Biochemist: The target is DnaK suppressor protein-like N-terminal domain-containing protein.

Target sequence: MTDQFKQLLDRRDELLKRLKAIRADLAGGLAADSEEQAIQLENLEVLQEIQRLAEKELRSIEEELAGTGE

Starting minibinder: NDADVLSVFKLIPDIGLNRVKRMRAAAGGGTSEAAIINAAIKVVKKLMKLLAKHFPDVPPEELEKHEKETIEEIKAQ

Folding the sequences together gives this model.
């Protein structure tokens, strides 16, 4: 078995863990304070970009795993 | 891997600088420049903590370097 296959599995597990943490933050809701709420909306933009990148890479990894026939 | 964090590092300065531009436009001369800059710095520091939470493998000194560079960009406005 190749080191590339193991690296793909390890990366997949890492991305799933990141997505779990991101989804927990996205579910947290808005603070009552309007200043903190404005900051949380800007945080949302960052969280959504991190989520997008992780999901894109996860799809690429799953395609590589399927293509290797292992 | 950490290539993804570089993409997000570019987003944080843009958010901070856009916050300054919006606050200046909304203030109409009534809010001090120092207050506007400090508010944007507060946003950047919060976003850097959020980044650190989701990329725990990035060294703290790397995060601090990017934070300082971003704050200096905001102060140059």
């Amino acid at each position: 078995m190749t080191d590339q296959f193991k690296q793909l599995l390890d990366r997949r597990d890492e991305l799933l863990k990141r997505l779990k943490a991101i989804r927990a933050d996205l579910a947290g809701g808005l603070a009552a304070d309007s200043e903190e709420q404005a900051i949380q909306l800007e945080n949302l933009e960052v969280l959504q970009e991190i989520q997008r990148l992780a999901e894109k890479e996860l799809r690429s990894i799953e395609e590589e795993l399927a293509g290797t026939g292992e | 891997n950490d290539a993804d964090v570089l993409s997000v590092f570019k987003l944080i300065p843009d958010i901070g600088l856009n916050r300054v531009k919006r606050m200046r436009a909304a203030a109409g001369g009534g809010t001090s420049e120092a207050a506007i800059i400090n508010a944007a710095i507060k946003v950047v520091k919060k976003l850097m903590k959020l980044l650190a939470k989701h990329f725990p493998d990035v060294p703290p000194e790397e995060l601090e370097k990017h934070e300082k560079e971003t704050i200096e960009e905001i102060k140059a406005q």

Structural biologist: Every structure and outcome here comes from computational prediction, with nothing measured in a lab.

Biochemist: Is the binder's R19K/L50Y variant predicted to strengthen or weaken binding?

Structural biologist: It is predicted to weaken it, so the starting design remains our reference, the best so far. Binder Arg19, in helix 1, forms a salt bridge with target Glu42, while Leu50, in helix 2, rests against target Asn43 and Leu47. The variant cannot be placed reliably, leaving the cause unclear.

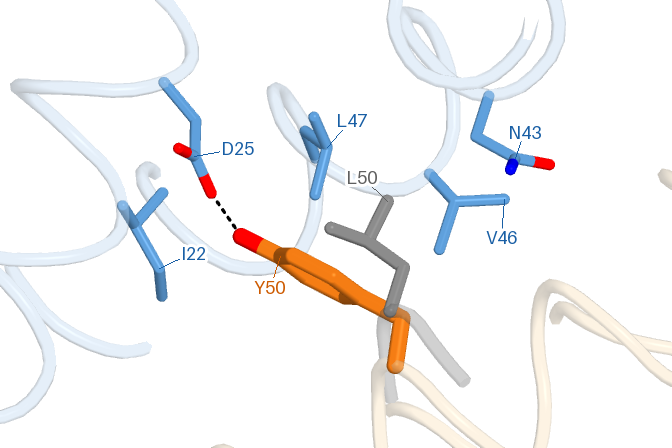
L50Y near target Asn43 and Leu47, with the old side chain gray, the new one orange and target residues blue. Dashes in these pictures mark polar contacts in a single prediction; some don't hold up in repeat predictions, and the text doesn't count them.

Biochemist: Is predicted binding preserved with K46R/L50I?

Structural biologist: Preserved and greatly improved, making this the reference. Binder Arg46 keeps lysine's contact with target Ile39, moves the salt bridge from Glu36 to Glu42 and adds a hydrogen bond to Asn43. Binder Ile50 keeps leucine's partners. Arginine's broad guanidinium group can engage several acceptors, which may explain the gain, though the substitutions come together.

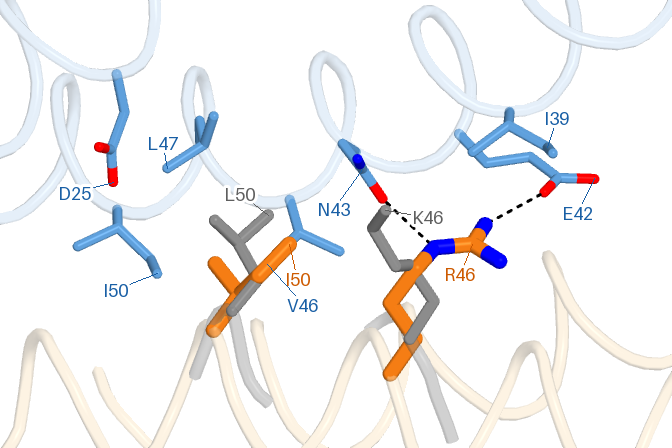
K46R and L50I with target Ile39, Glu42, Asn43 and Leu47.

Biochemist: Should I expect I15Y/L47F to keep, gain or lose binding?

Structural biologist: Expect a large loss. In the reference, binder Ile15 lies against target Glu42 and Glu45, and binder Leu47 against target Asn43 and Val46. Aromatic rings might crowd both helices, but no dependable complex emerges to show that.

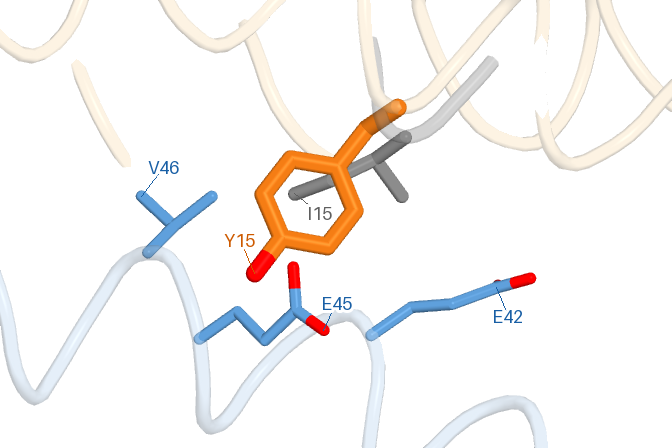
I15Y overlaid on the earlier design's pose, beside target Glu42, Glu45 and Val46.

Biochemist: Where does R46E/L47F land relative to the reference?

Structural biologist: Far below it in the predictions, with its placement uncertain. Glutamate replaces the binder arginine that pairs with target Glu42, plausibly turning attraction into repulsion. Phenylalanine in place of the leucine on target Val46 may also contribute.

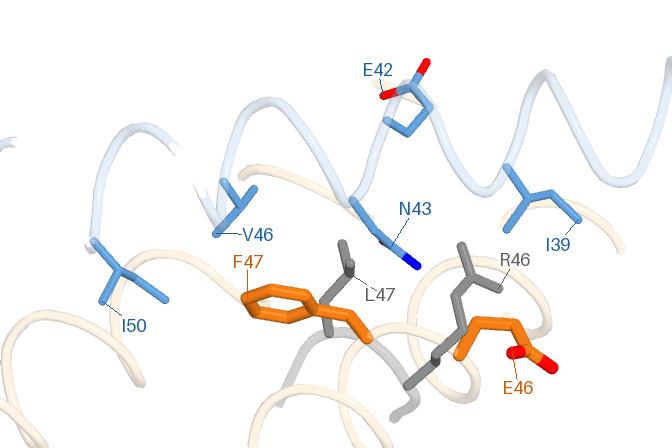
R46E and L47F with target Ile39, Glu42, Asn43 and Val46.

Biochemist: Is binding enhanced by S7R/V43Y?

Structural biologist: No, predicted binding is sharply diminished. Binder Ser7, in helix 1, hydrogen-bonds to target Glu49, and binder Val43, in helix 2, touches target Glu42. Both replacements are much larger and may not fit, though the variant's contacts are too uncertain to tell.

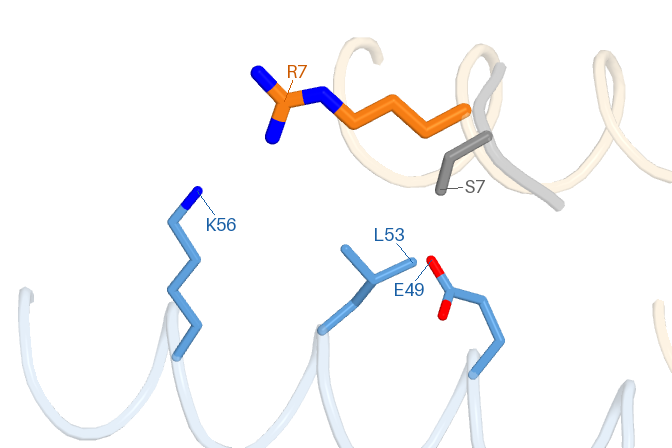
S7R overlaid on the earlier design's pose, near target Glu49, Leu53 and Lys56.

Biochemist: Does S7I/E69L strengthen or weaken predicted binding?

Structural biologist: It strengthens it, and both substitutions enter the reference. Binder Ile7 trades serine's hydrogen bond for packing against target Leu53, a reasonable hydrophobic match. Binder Asp2 also gains salt bridges to target Arg11 and Arg18, while approaching the like-charged Glu14. Binder position 69, in helix 3, has no lasting target contact either way, but this step cannot apportion credit.

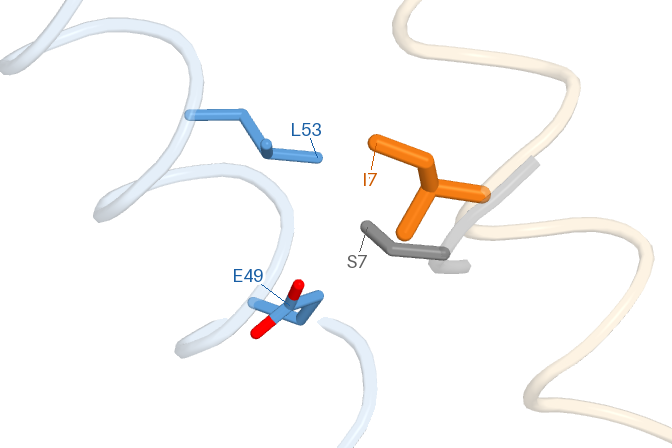
S7I with target Glu49 and Leu53.

Biochemist: Does L47H/K53R preserve binding?

Structural biologist: No, modelled binding is greatly reduced. Binder Arg53 retains lysine's salt bridge to target Asp25. Binder His47 keeps leucine's partners, touches target Glu42 and hydrogen-bonds to Asn43, while binder Arg46 loses its own bond to that asparagine. Competition for that partner, or burial of a polar ring, could outweigh the added contacts.

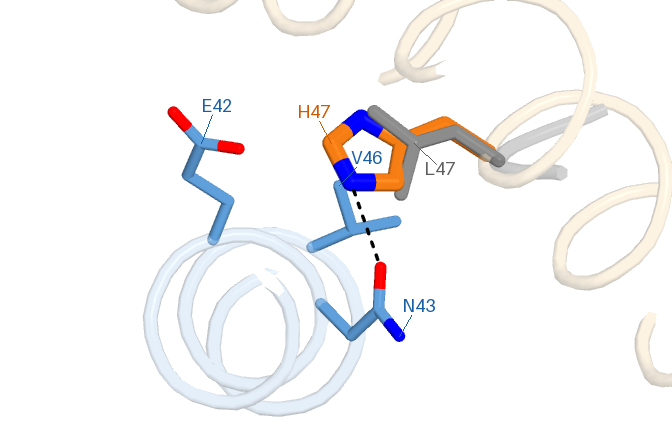
L47H with target Glu42, Asn43 and Val46.

Biochemist: Is K68R expected to keep, gain or lose binding?

Structural biologist: It is expected to keep it, and the reference stands. Neither lysine nor arginine at this helix 3 position steadily touches the target, and the charge is unchanged.

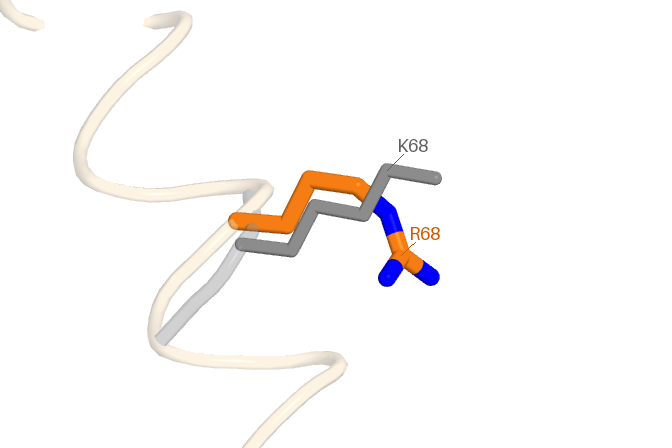
K68R, with no target residue close enough to draw.

Biochemist: Where does I7M/I50V fall against the reference?

Structural biologist: Far below it in predicted binding. Binder Met7 still meets target Leu53, while binder Val50 keeps target Leu47 but no longer reaches Asn43. Valine is a carbon shorter than isoleucine and may leave a gap, although methionine's flexibility could also cost something.

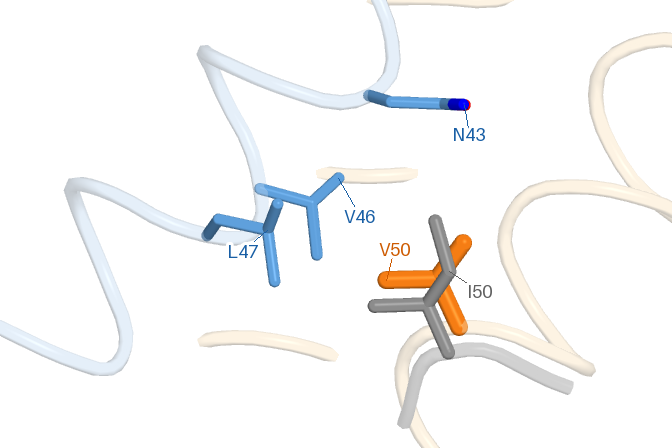
I50V with target Asn43, Val46 and Leu47.

Biochemist: Does R46S enhance binding?

Structural biologist: No, computed binding drops steeply. Binder Ser46 still hydrogen-bonds to target Asn43 but loses the packing against Ile39 and the salt bridge to Glu42. New bridges from binder Asp4 and Lys42 to target Arg18 and Glu35, respectively, do not compensate. This lone substitution suggests that arginine's reach and charge matter beyond its hydrogen bond.

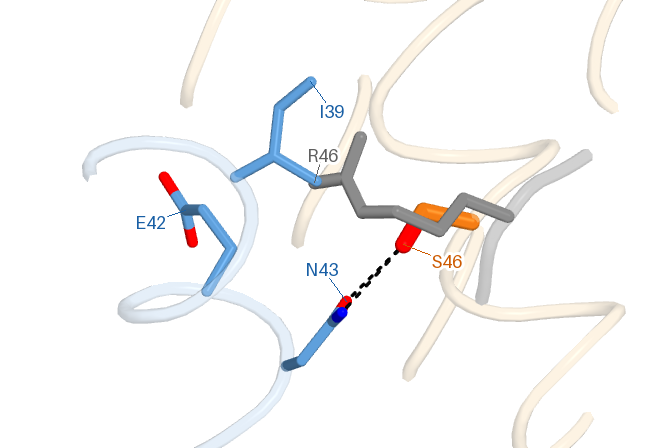
R46S with target Ile39, Glu42 and Asn43.

Biochemist: Is L11I/L47E predicted to strengthen or weaken binding?

Structural biologist: To weaken it greatly, with the binder shifting position. Binder Leu11 lies along target Glu45, Val46 and Glu49, whereas Ile11 meets target Leu53. Binder Glu47 keeps target Val46 but loses Asn43. A carboxylate against a hydrophobic residue on an acidic helix seems unfavorable, though either substitution could drive the shift.

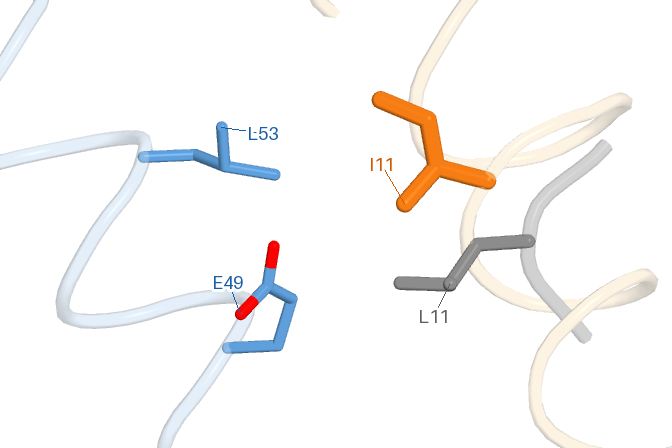
L11I near target Glu49 and Leu53, with the old binder overlaid on the new pose.

Biochemist: Is binding preserved with F55E?

Structural biologist: Yes, predicted binding is essentially preserved, and the reference stays. The binder's loop residue Phe55 rests on target Arg18 and Ile50. Glutamate still touches that isoleucine and forms a salt bridge with the arginine, perhaps replacing packing with charge attraction. Elsewhere, binder Asp2 loses its bridges while binder Asp4 gains one to target Lys56.

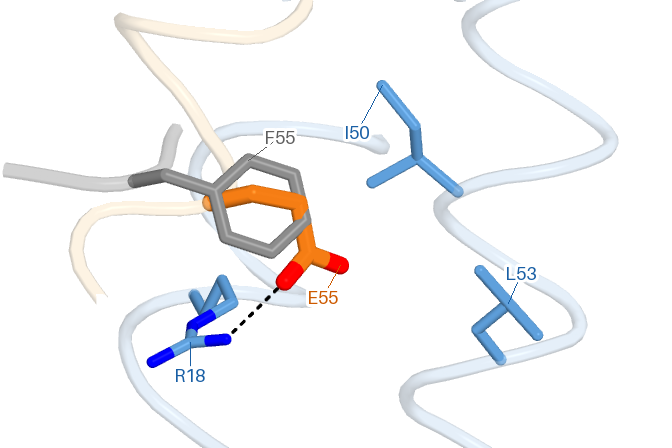
F55E with target Arg18, Ile50 and Leu53.

Biochemist: Would R22Y/H54W be expected to keep, gain or lose binding?

Structural biologist: A heavy loss is expected, with no trustworthy bound arrangement. Binder Arg22, in helix 1, pairs with target Glu42. Binder His54, in helix 2, nestles against target Ala21 and Ile22, hydrogen-bonds to Asp25 and makes a backbone hydrogen bond with Arg18. Tyrosine removes a charge and tryptophan may be too bulky; either could be responsible.

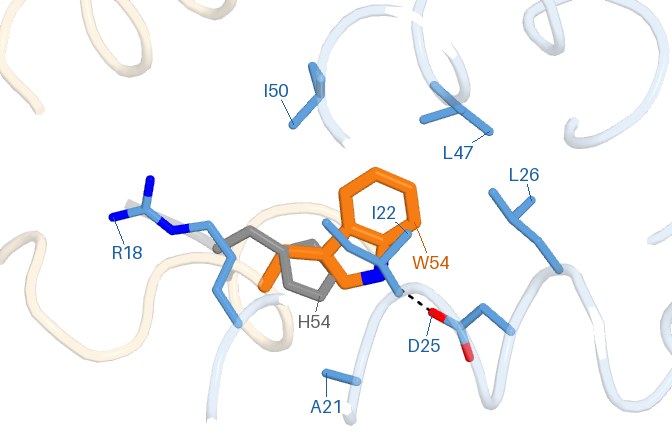
H54W with target Arg18, Ala21, Ile22 and Asp25.

Biochemist: Where does D2N/F55Y land relative to the reference?

Structural biologist: On par in the predictions, so it is not carried forward. Binder Tyr55 keeps phenylalanine's contacts with target Arg18 and Ile50. Binder Asn2 gives up aspartate's bridges to target Arg11 and Arg18, but also its closeness to Glu14. Those effects may cancel, or simply matter little.

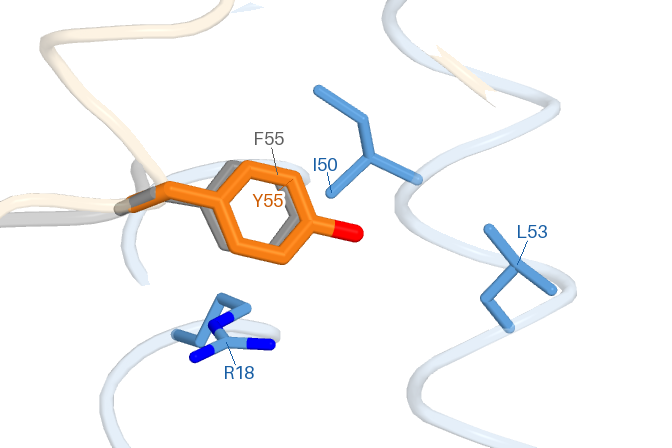
F55Y with target Arg18, Ile50 and Leu53.

Biochemist: Is binding enhanced by I7W/R46K?

Structural biologist: No, it is predicted to fall sharply, and the binder moves. Binder Trp7 touches target Ile50 as well as Leu53. Binder Lys46 keeps target Ile39 but pairs with Glu36, abandoning Glu42 and Asn43. That suggests positive charge alone cannot replace arginine, though tryptophan's bulk confounds this step.

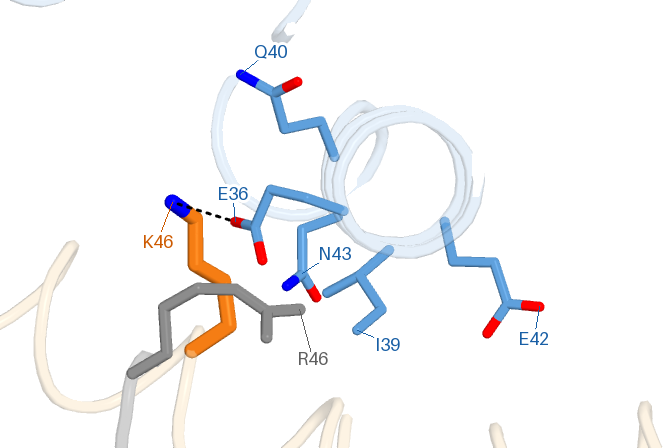
R46K with target Glu36, Ile39, Glu42 and Asn43.

Biochemist: Does V8L/H54E strengthen or weaken modelled binding?

Structural biologist: It weakens it greatly. Binder Leu8, in helix 1, adds target Glu49 to valine's contact with Ile50. Binder Glu54 keeps the backbone bond with target Arg18 and touches Ile50, but loses Ala21, Ile22 and Asp25. Repulsion from that aspartate is plausible, although the leucine may contribute and binder Asp2 also loses its bridges.

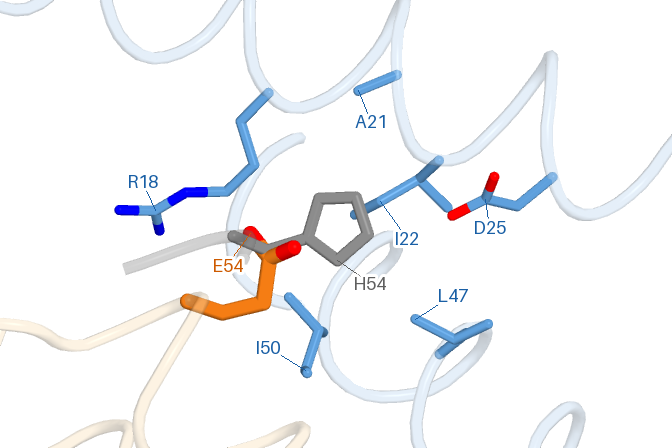
H54E with target Arg18, Ala21, Ile22, Asp25 and Ile50.

Biochemist: Does R19Q preserve binding?

Structural biologist: No, predicted binding is much reduced, and the binder finds no convincing placement. Glutamine can donate hydrogen bonds but cannot reproduce binder Arg19's salt bridge to target Glu42. With nothing else substituted, that pairing looks like an anchor.

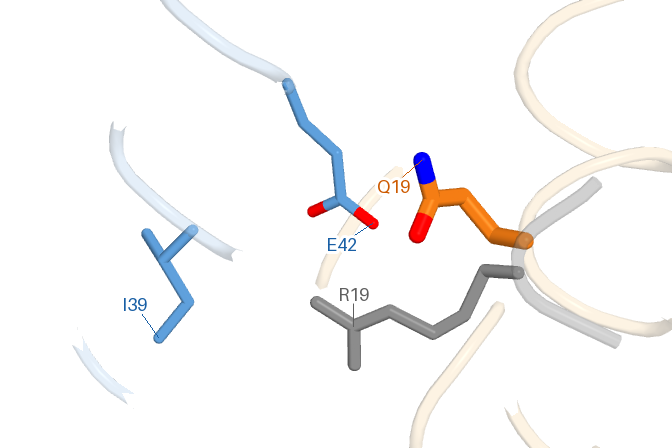
R19Q overlaid on the earlier design's pose, near target Ile39 and Glu42.

Biochemist: Should I expect F55W to keep, gain or lose binding?

Structural biologist: Expect a gain, and this becomes the reference. Binder Trp55 retains target Arg18 and Ile50 and extends to Leu15, Leu53 and Ala54. The larger ring probably covers hydrophobic surface that phenylalanine, tyrosine and glutamate miss. Binder Asp4 also gains salt bridges to target Arg52 and Lys56, as binder Asp2 loses its own.

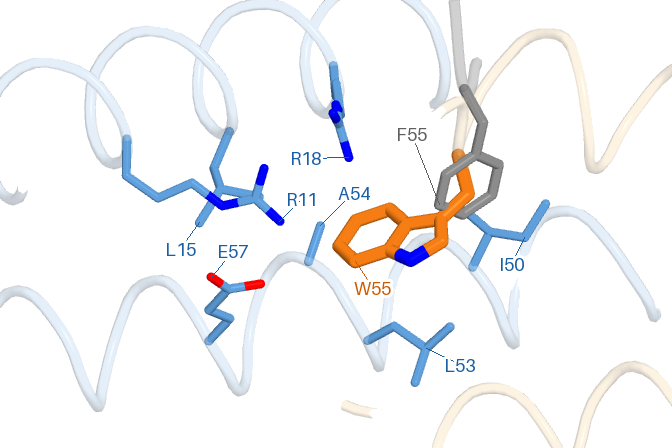
F55W with target Leu15, Arg18, Ile50, Leu53 and Ala54.

Biochemist: Where does V8S/L47W stand against the reference?

Structural biologist: Far below it in the predictions, without a reliable docked structure. In the reference, binder Val8 touches target Glu49, and binder Leu47 touches target Val46. Serine offers less packing surface and tryptophan may overfill its site, but their effects cannot be separated.

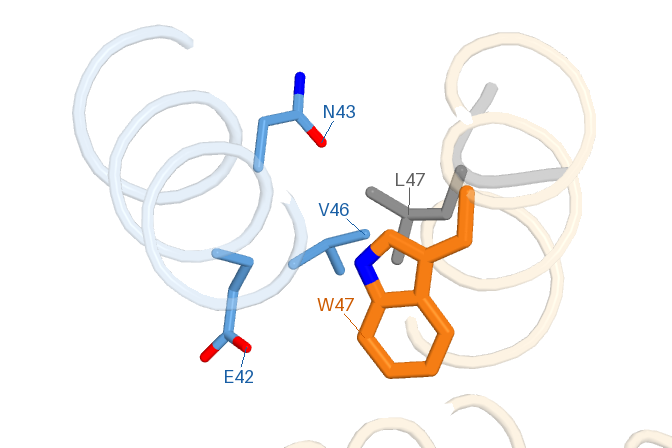
L47W with target Glu42, Asn43 and Val46.

Biochemist: Which design is best overall?

Structural biologist: The one carrying S7I/K46R/L50I/F55W/E69L. Its predicted binding is far better than the starting design's, and its interface is modelled with confidence.

Final sequence: NDADVLIVFKLIPDIGLNRVKRMRAAAGGGTSEAAIINAAIKVVKRLMKILAKHWPDVPPEELEKHEKLTIEEIKAQ

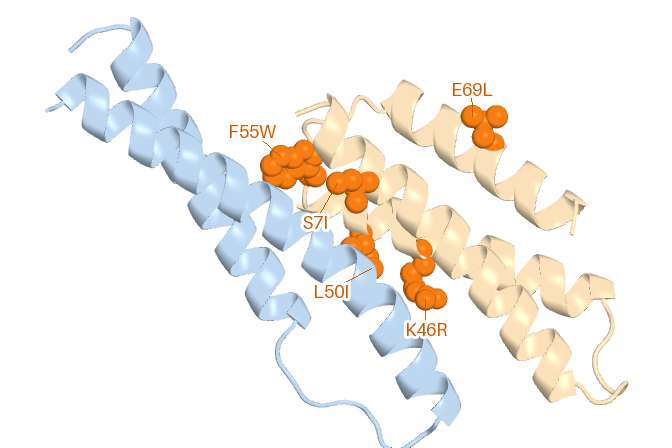
The final complex, with the target pale blue, the binder pale orange and side chains that differ from the start as orange spheres.

Biochemist: What does this target want from a binder?

Structural biologist: The predictions favor arginines around target Glu42, supplied by binder positions 19, 22 and 46. Single substitutions support Arg19 and Arg46, while the case for Arg22 is less direct. They also favor tryptophan at binder position 55, spanning the patch from target Leu15 to Ala54.

Alongside these, the favored design places medium-sized aliphatic side chains at binder positions 7, 8, 11, 15, 43, 47 and 50, against the target helix bearing Val46. Binder His54 and Lys53 provide a hydrogen bond and a positive charge for target Asp25. These preferences are less certain because they rest on paired substitutions.

The predictions argue against shortening and neutralizing binder Arg19 or Arg46 and, more tentatively, against aromatic or acidic residues at binder position 47, valine at 50, and tryptophan or glutamate at 54. Extra contacts alone are a poor guide: added bulk appears to help where there is hydrophobic surface left to cover and the arginine anchors stay in place.